Mutating a Minibinder Against a Bacterial PIN Domain Protein

Our target is a bacterial PIN domain-containing protein. The site we are looking at is mostly helical, with a few loop residues, and mixes nonpolar side chains with polar and charged ones.

The target sequence: MRVLLDTFPFIWLTSEPSKLSRLSREVLSDQGNEFYLSDASVLELSLKYNDGSLDMPVTPRRWVKEQVKIWNIKSIGMTREYCYRLAELPYHHDDAIDRILAATALAEDMYLLTNEEELSKYPVSILW

The starting design, a helical minibinder of 63 residues: SKEEEKMKRVKELAKEAYEKYKDDPNALLKPLFAVYDKMSPEEKDIQDKALALAREYFAEAQQ

Structure prediction before any mutation:
């Protein structure tokens, strides 16, 4: 499977894997799967680090660089195309990061690994 | 003390994980997660801390 990670599942894999669901841990440990981290998630964790709502032992730059290499996670950009696709989504909730992740997963035909209930309202394949 | 025993166990697990998986850290996840649901909350906490410490070892080895 090609799997796009939501922001908090990425953080939990890298710091608190006990917070992942059983299915998420099974998916993440299957080396036949490919995992992606969006620049939108990097933006979100950077904003939370900056405003103090996310405790991290190192900067987002260092954390993301180390963790994507360790866990073989691929990068995916926040391109203009995904922004346009976000605009075409039904408006189910007010989280811009969630909506761009849903748009990205749809555009790339990826599963979205997330525990956000609101994301199940979009026509995206959810893993949790 | 119980805290000293816990941290000794955390360090032992982290060192074992690093030595076994330093050439392919991703391979650690499958055997670890295979037993996670059988662990008590305390055992899960020890394993999470051990993985966090092993992550530091993996990161340092990449320098």
């Amino acid at each position: 499977m090609r799997v796009l990670l939501d922001t908090f599942p990425f953080i939990w894999l890298t710091s608190e894997p006990s917070k992942l669901s059983r299915l998420s841990r099974e998916v993440l440990s299957d080396q036949g799967n490919e995992f992606y981290l969006s620049d939108a998630s990097v933006l979100e964790l950077s904003l939370k680090y900056n405003d103090g709502s996310l405790d991290m032992p190192v900067t987002p730059r260092r954390w993301v660089k180390e963790q994507v290499k360790i866990w073989n996670i691929k990068s995916i950009g926040m391109t203009r195309e995904y922004c346009y696709r976000l605009a075409e989504l039904p408006y189910h909730h007010d989280d811009a990061i969630d909506r761009i992740l849903a748009a990205t997963a749809l555009a790339e035909d990826m599963y979205l690994l997330t525990n956000e209930e609101e994301l199940s309202k979009y026509p995206v394949s959810i893993l949790w | 003390s119980k805290e000293e025993e816990k941290m000794k166990r955390v360090k032992e697990l982290a060192k074992e994980a690093y030595e076994k998986y330093k050439d392919d850290p991703n391979a650690l996840l499958k055997p670890l997660f295979a037993v996670y649901d059988k662990m008590s909350p305390e055992e899960k906490d020890i394993q999470d801390k051990a993985l966090a410490l092993a992550r530091e070892y993996f990161a340092e080895a990449q320098q």

Every structure and effect described here comes from computational prediction, not measurement. Each candidate is made from the best design so far, the template, and is compared with it. Mutations are always in the binder, which meets the target through its second and third helices.

Does changing Asp37 to Gly and Asp48 to Leu favour binding or disfavour it? It strongly disfavours predicted binding. In the template, Asp37 on the second helix forms salt bridges with target Arg22 and Arg25, while Asp48 on the third hydrogen-bonds to target Ser18, including its backbone. Neither new side chain can do that work, and the candidate has no reliable placement on the target. We cannot say which loss matters more.

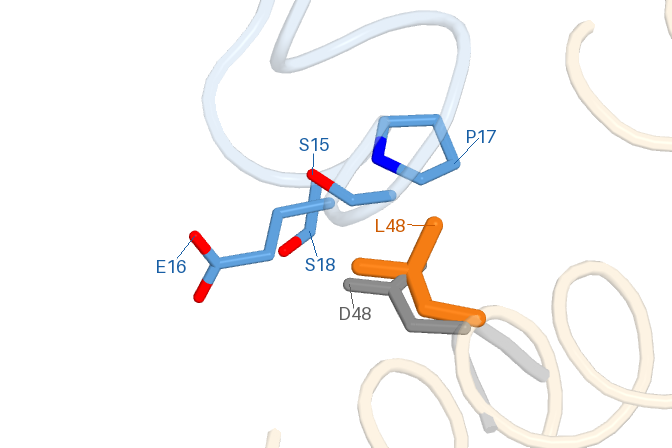
Asp48 to Leu, overlaid on the template's pose near target Glu16, Pro17 and Ser18, with the old side chain gray, the new one orange and target residues blue. Each close-up shows one of several predicted models, with close polar atoms joined by dashes; a bond that most other predictions lack is treated as absent in the text.

With Phe33 to Trp, does the binder become less sticky toward the target? Yes, it is predicted to be far less sticky. Phe33, on the second helix, rests against target Pro17 and Arg25. With tryptophan no convincing complex emerges, perhaps because the double ring is too large for that space.

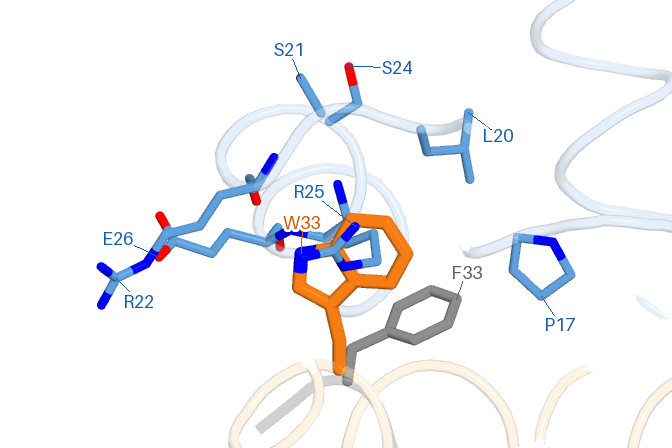
Phe33 to Trp, overlaid near target Pro17, Leu20 and Arg25.

What would you say of Lys30 to Asn with Phe33 to Tyr: favourable or unfavourable? Very unfavourable for modelled binding. Lys30, also on the second helix, only grazes target Ser29. Tyrosine keeps the ring of Phe33 but adds a hydroxyl that may be costly to bury. With paired mutations and no trustworthy structure, that remains a guess.

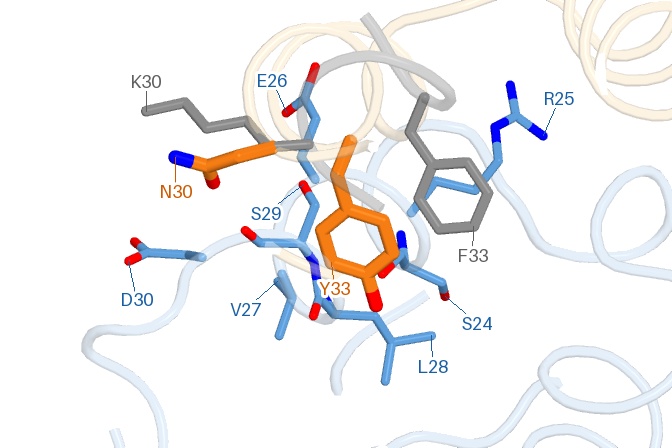
Phe33 to Tyr and Lys30 to Asn, overlaid near target Arg25, Leu28 and Ser29.

Would you expect Leu28 to Arg with Phe58 to Leu to destabilise the complex? Yes, the prediction is a large destabilisation. Binder Leu28, on the second helix, has no consistent target contact, while Phe58 on the third lies against target Ile70. The candidate's placement is uncertain. Arginine might disturb the binder's own packing, or leucine might cover that isoleucine less well.

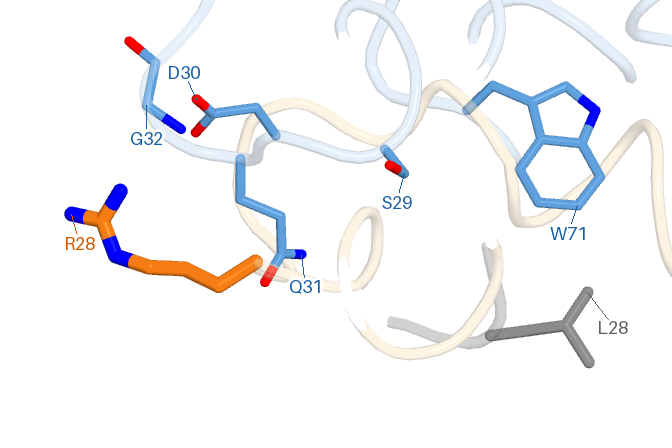
Binder Leu28 to Arg, overlaid near target Ser29, Gln31 and Trp71.

Which way does affinity move with Tyr36 to Thr and Asp37 to Gly? Sharply downward, as computed. Tyr36 reaches from the second helix across target Pro17, Ser18 and Arg25, a span threonine is unlikely to cover. Glycine removes the neighbouring salt bridges as well, and no dependable binding arrangement remains.

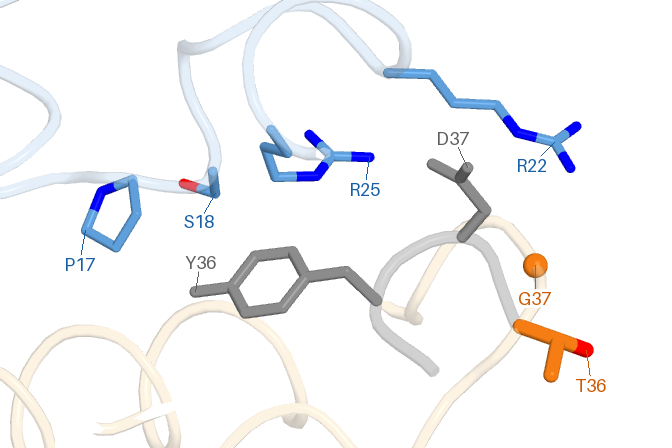
Tyr36 to Thr and Asp37 to Gly, overlaid near target Pro17, Ser18, Arg22 and Arg25.

Does Asp37 to Tyr, on its own, favour binding or disfavour it? It heavily disfavours predicted binding, leaving no clear docking position. Here we can blame one mutation. An aromatic ring can stack against arginine, but target Arg22 and Arg25 appear to prefer a compact, negatively charged partner.

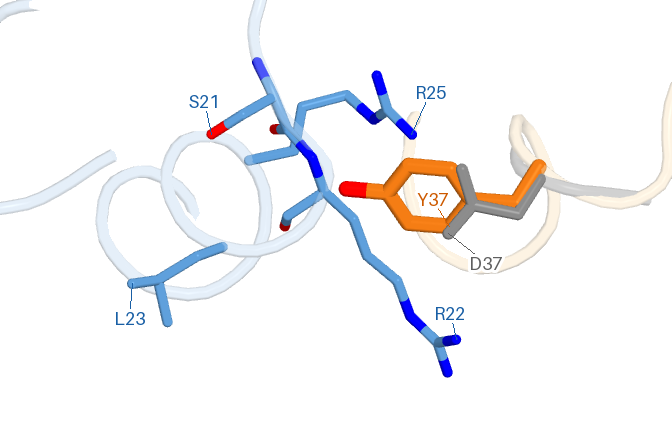
Asp37 to Tyr, overlaid near target Arg22 and Arg25.

With Asn26 to Pro, does the binder become less sticky? No, it is predicted to become much stickier. Asn26 hydrogen-bonds to the backbone of target Trp71. Proline gives up that bond and nestles against target Gln31 and Trp71, while binder Pro25 gains contact with target Ile70. Proline often suits the first turn of a helix, so it may steady the start of the second helix while offering a nonpolar surface. This candidate becomes the template.

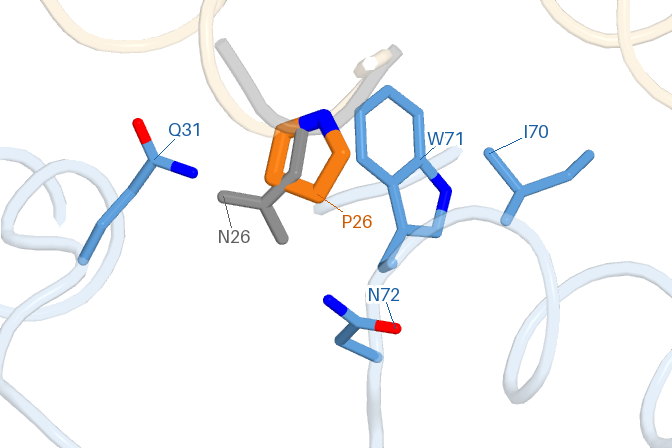
Asn26 to Pro beside target Gln31, Ile70 and Trp71.

How would you judge Asp24 to Asn with Arg55 to Ser: a help or a hindrance? A severe hindrance to modelled binding. Asp24, in the loop before the second helix, only brushes target Gln31, and Arg55 on the third helix lies along target Trp63 and Gln67. The candidate cannot be placed with confidence, and this comparison alone does not tell us which mutation is responsible.

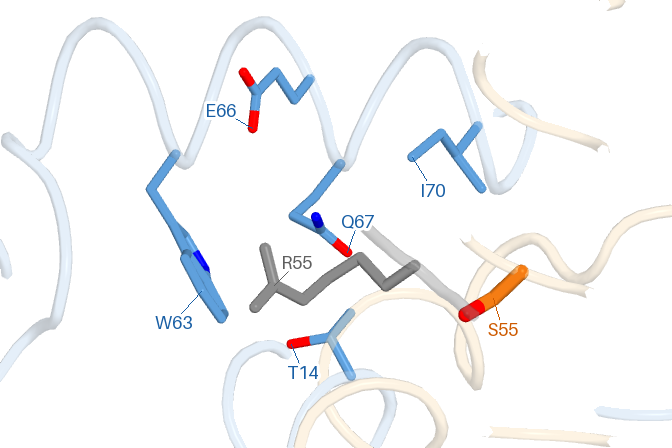
Arg55 to Ser, overlaid near target Trp63, Gln67 and Ile70.

Would you expect Lys44 to Ser with Arg55 to Met to destabilise the complex? No, the complex is predicted to be stabilised. Position 44, on the third helix, goes from no consistent contact to a faint one with target Ser18. Methionine exchanges the arginine's partners for target Thr14, Ile70 and Trp71, a largely nonpolar patch that plausibly suits an uncharged side chain. Elsewhere, binder Phe33 gains target Leu13 and binder Asp48 settles against target Ser18, though binder Leu28 loses a contact with target Trp71. Both mutations enter the template.

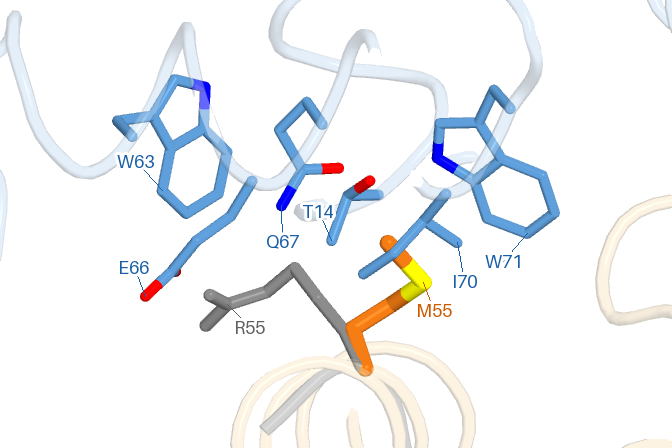
Arg55 to Met among target Thr14, Trp63, Gln67, Ile70 and Trp71.

Where does affinity go with Asp24 to Pro and Phe33 to Pro? Far downward in the prediction, with no credible complex. Asp24 has only its light touch on target Gln31, but Phe33 now meets target Leu13, Pro17 and Arg25. Proline removes that ring and, in the middle of a helix, probably distorts the backbone. The loop mutation may contribute too.

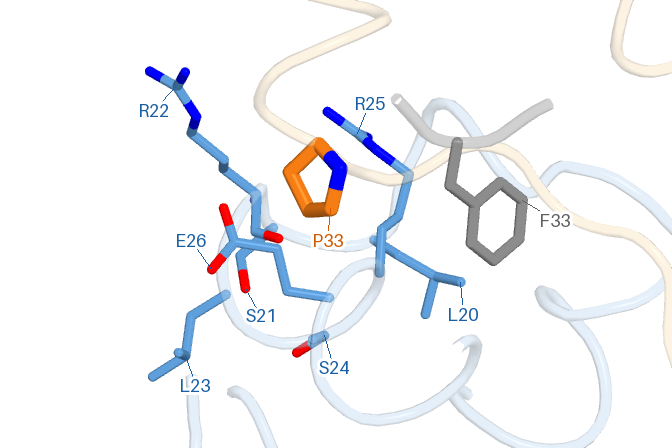
Phe33 to Pro, overlaid near target Leu20, Arg22 and Arg25.

Does Asp37 to Trp with Met55 to Phe favour binding or disfavour it? It greatly disfavours computed binding, and the binder's position becomes doubtful. Tryptophan cannot replace the salt bridges to target Arg22 and Arg25, and a rigid phenylalanine may fit less easily than methionine beside target Ile70 and Trp71.

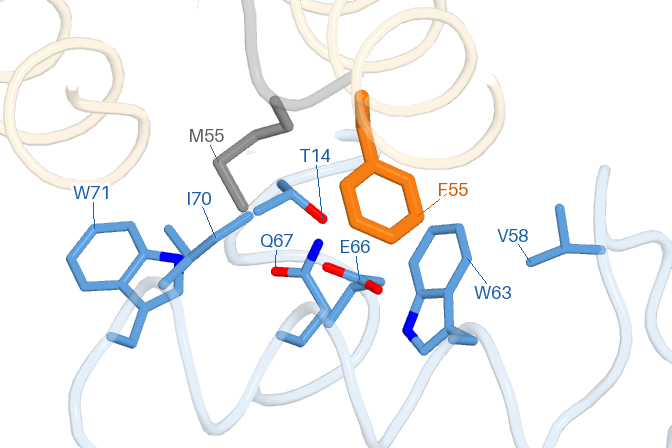
Met55 to Phe near target Thr14, Ile70 and Trp71.

With Pro26 to Met and Asp37 to Ser, is the binder less sticky? Yes, far less, according to the prediction. The proline ring that meets target Gln31 and Trp71 is gone, as is the charge facing the target's arginines, and no secure arrangement takes their place. Either loss could matter.

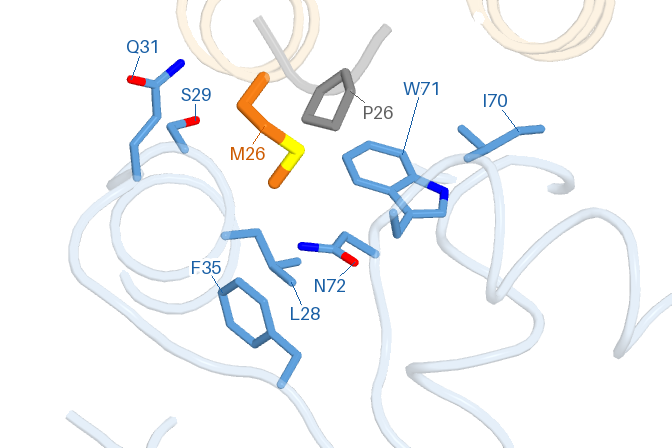
Pro26 to Met near target Gln31, Ile70 and Trp71.

What is your verdict on Asp24 to Gln with Met55 to Lys: favourable or unfavourable? Strongly unfavourable for predicted binding. Glutamine lengthens and neutralises the side chain near target Gln31, while lysine brings a charge to where methionine meets target Thr14, Ile70 and Trp71. Both are plausible costs, but the modelled complex is too uncertain to show new contacts.

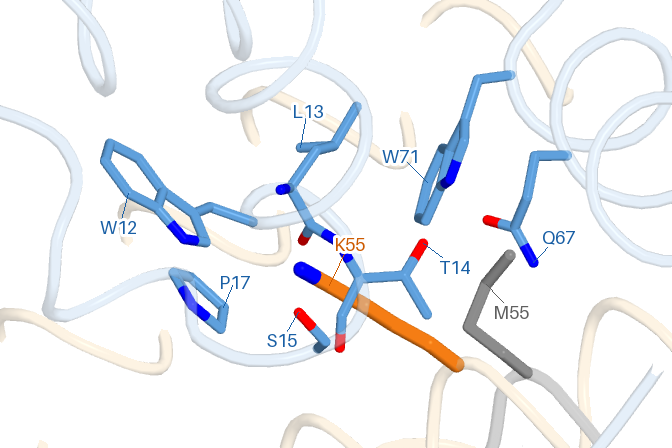
Met55 to Lys, overlaid near target Thr14, Gln67 and Trp71.

Would you expect Ala59 to Leu to destabilise the complex? Yes, predicted stability falls, though less drastically. Ala59, late in the third helix, touches target Glu66. Leucine keeps that contact and adds target Ile70, but binder Gln62 loses target Lys69. The extra bulk may nudge the helix end away, so a new contact need not be a net gain.

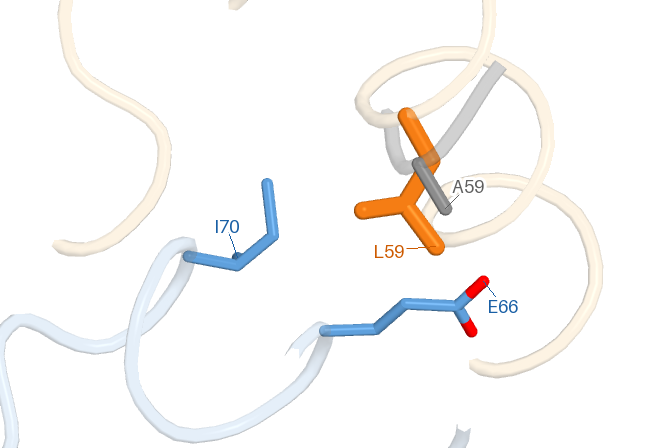
Ala59 to Leu beside target Glu66 and Ile70.

Which direction does affinity take with Lys30 to Arg and Tyr36 to Ser? Steeply downward, as modelled, with no settled placement. Arginine preserves the charge at a position that scarcely reaches target Ser29, whereas serine removes the ring covering target Pro17, Ser18 and Arg25. Losing the ring seems the likelier cause, although it is not tested alone.

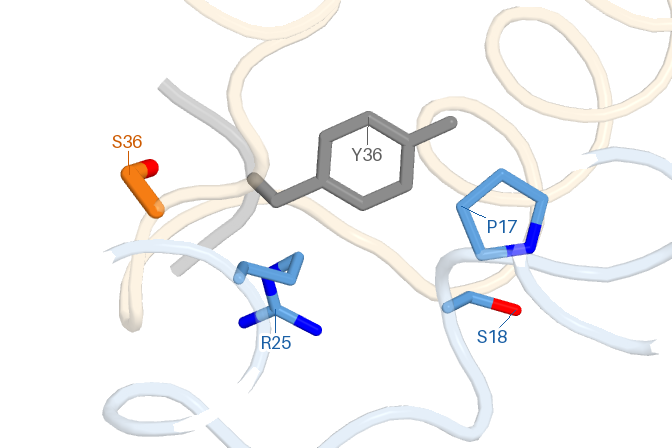
Tyr36 to Ser, overlaid near target Pro17, Ser18 and Arg25.

Does Pro25 to Ile with Met55 to Tyr favour binding or disfavour it? It disfavours predicted binding by a wide margin. Isoleucine keeps the proline's contact with target Ile70, and tyrosine retains target Thr14 and Ile70 but loses Trp71. Binder Pro26 parts from target Gln31 and Trp71, and binder Leu29 from target Leu13, while binder Phe33 picks up target Leu20, Leu28 and Trp71. The second helix appears to shift into a poorer fit.

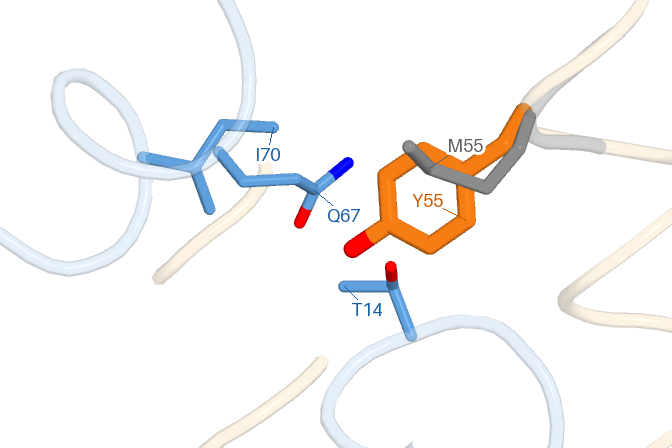
Met55 to Tyr near target Thr14, Gln67 and Ile70, with the template laid onto the candidate's pose.

With Pro26 to Leu and Phe33 to Leu, does the binder lose stickiness? Yes, the computed loss is large. Leu26 keeps target Trp71 but not Gln31, and Leu33 trades target Leu13 for target Leu28 and Ser29. Binder Pro25, Leu29 and Met55 lose target Ile70, Leu13 and Thr14, respectively. Binder Lys30 now leans on target Ser29, but binder Asp37 comes close to target Glu26, where like charges probably repel.

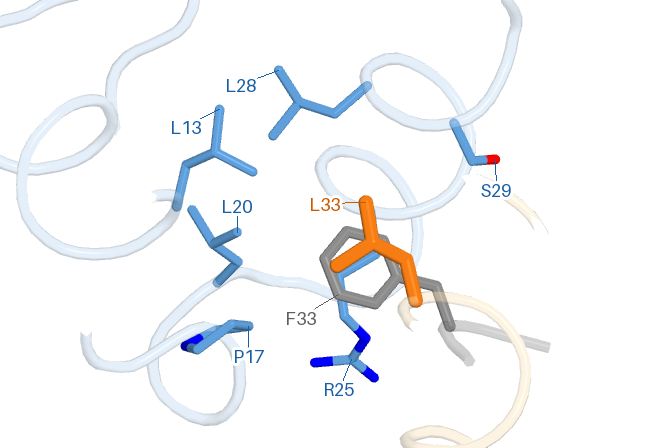
Phe33 to Leu among target Leu13, Pro17, Arg25, Leu28 and Ser29.

Would you call Gln62 to Ile favourable or unfavourable? Neither, it seems: predicted binding is about the same. At the end of the third helix, isoleucine keeps the glutamine's contact with target Lys69 and adds target Ile70. The contacts do not explain why this brings no benefit, and the template keeps Gln62.

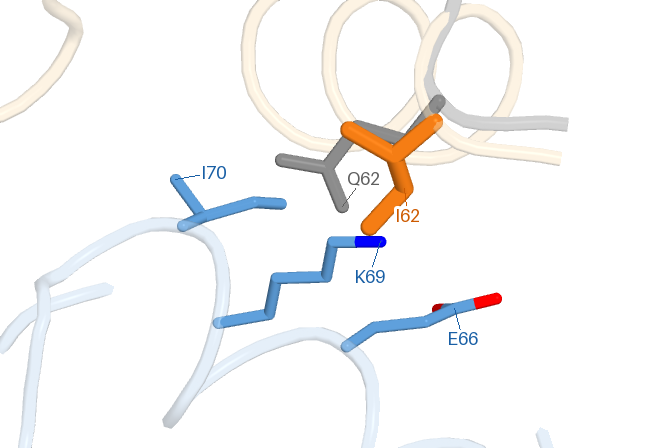
Gln62 to Ile beside target Glu66, Lys69 and Ile70.

Would you expect Ser44 to Lys with Met55 to Ser to destabilise the complex? No, the modelled complex is more stable. The restored Lys44 makes firmer contact with target Ser18. Ser55 only skims target Thr14, Gln67, Ile70 and Trp71, yet binder Asp24 gains a hydrogen bond to target Gln31. A small residue at 55 may let the binder settle differently, although the two mutations are not separated here. Both are carried forward.

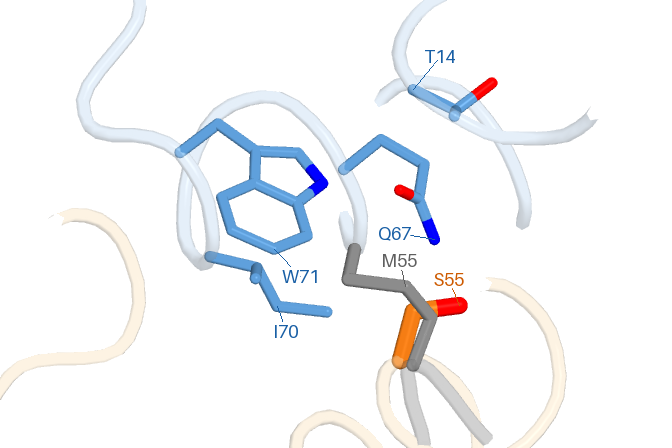
Met55 to Ser near target Thr14, Gln67, Ile70 and Trp71.

That candidate is the best overall, with far better predicted binding than the start: SKEEEKMKRVKELAKEAYEKYKDDPPALLKPLFAVYDKMSPEEKDIQDKALALASEYFAEAQQ

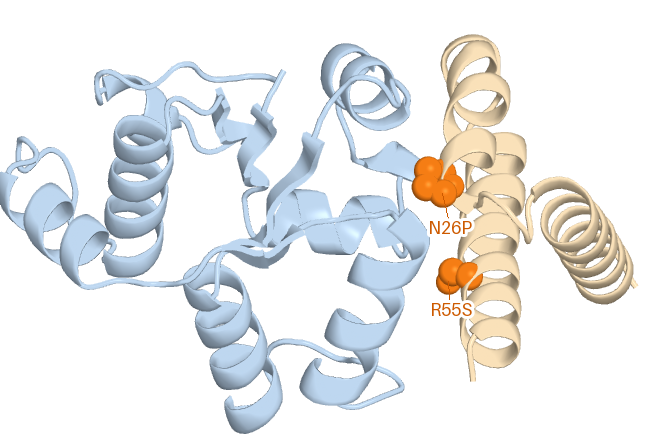
The final complex, with the target pale blue, the binder pale orange and side chains that differ from the start as orange spheres.

Only Asn26 to Pro and Arg55 to Ser remain as net changes. Notice that the poorly performing candidate with Asp24 to Asn and Arg55 to Ser differs from this design only at position 24. That assigns its predicted loss to the asparagine. Aspartate may be the better partner for target Gln31, or may better stabilise the start of the binder's second helix.

So what does this target want? On the binder's second helix, the predictions favour proline at 26 against target Gln31 and Trp71, with aspartate at 24 in the preceding loop. They favour phenylalanine at 33 against target Leu13, Pro17 and Arg25, and aspartate at 37 facing target Arg22 and Arg25. Binder Tyr36 and Asp48 around target Pro17 and Ser18, and binder Phe58 against target Ile70, also look worth keeping, though the evidence comes from paired mutations. Binder Leu29 and Leu51 give nonpolar cover to target Trp71 but are untested.

At binder position 55, the predictions favour uncharged serine or methionine, while aromatic residues and lysine appear only in much poorer double mutants. Position 62 tolerates isoleucine. The predictions argue against replacing Phe33 even with a similar residue, removing the negative charge at 24 or 37, or adding bulk at 59 simply to touch more of the target.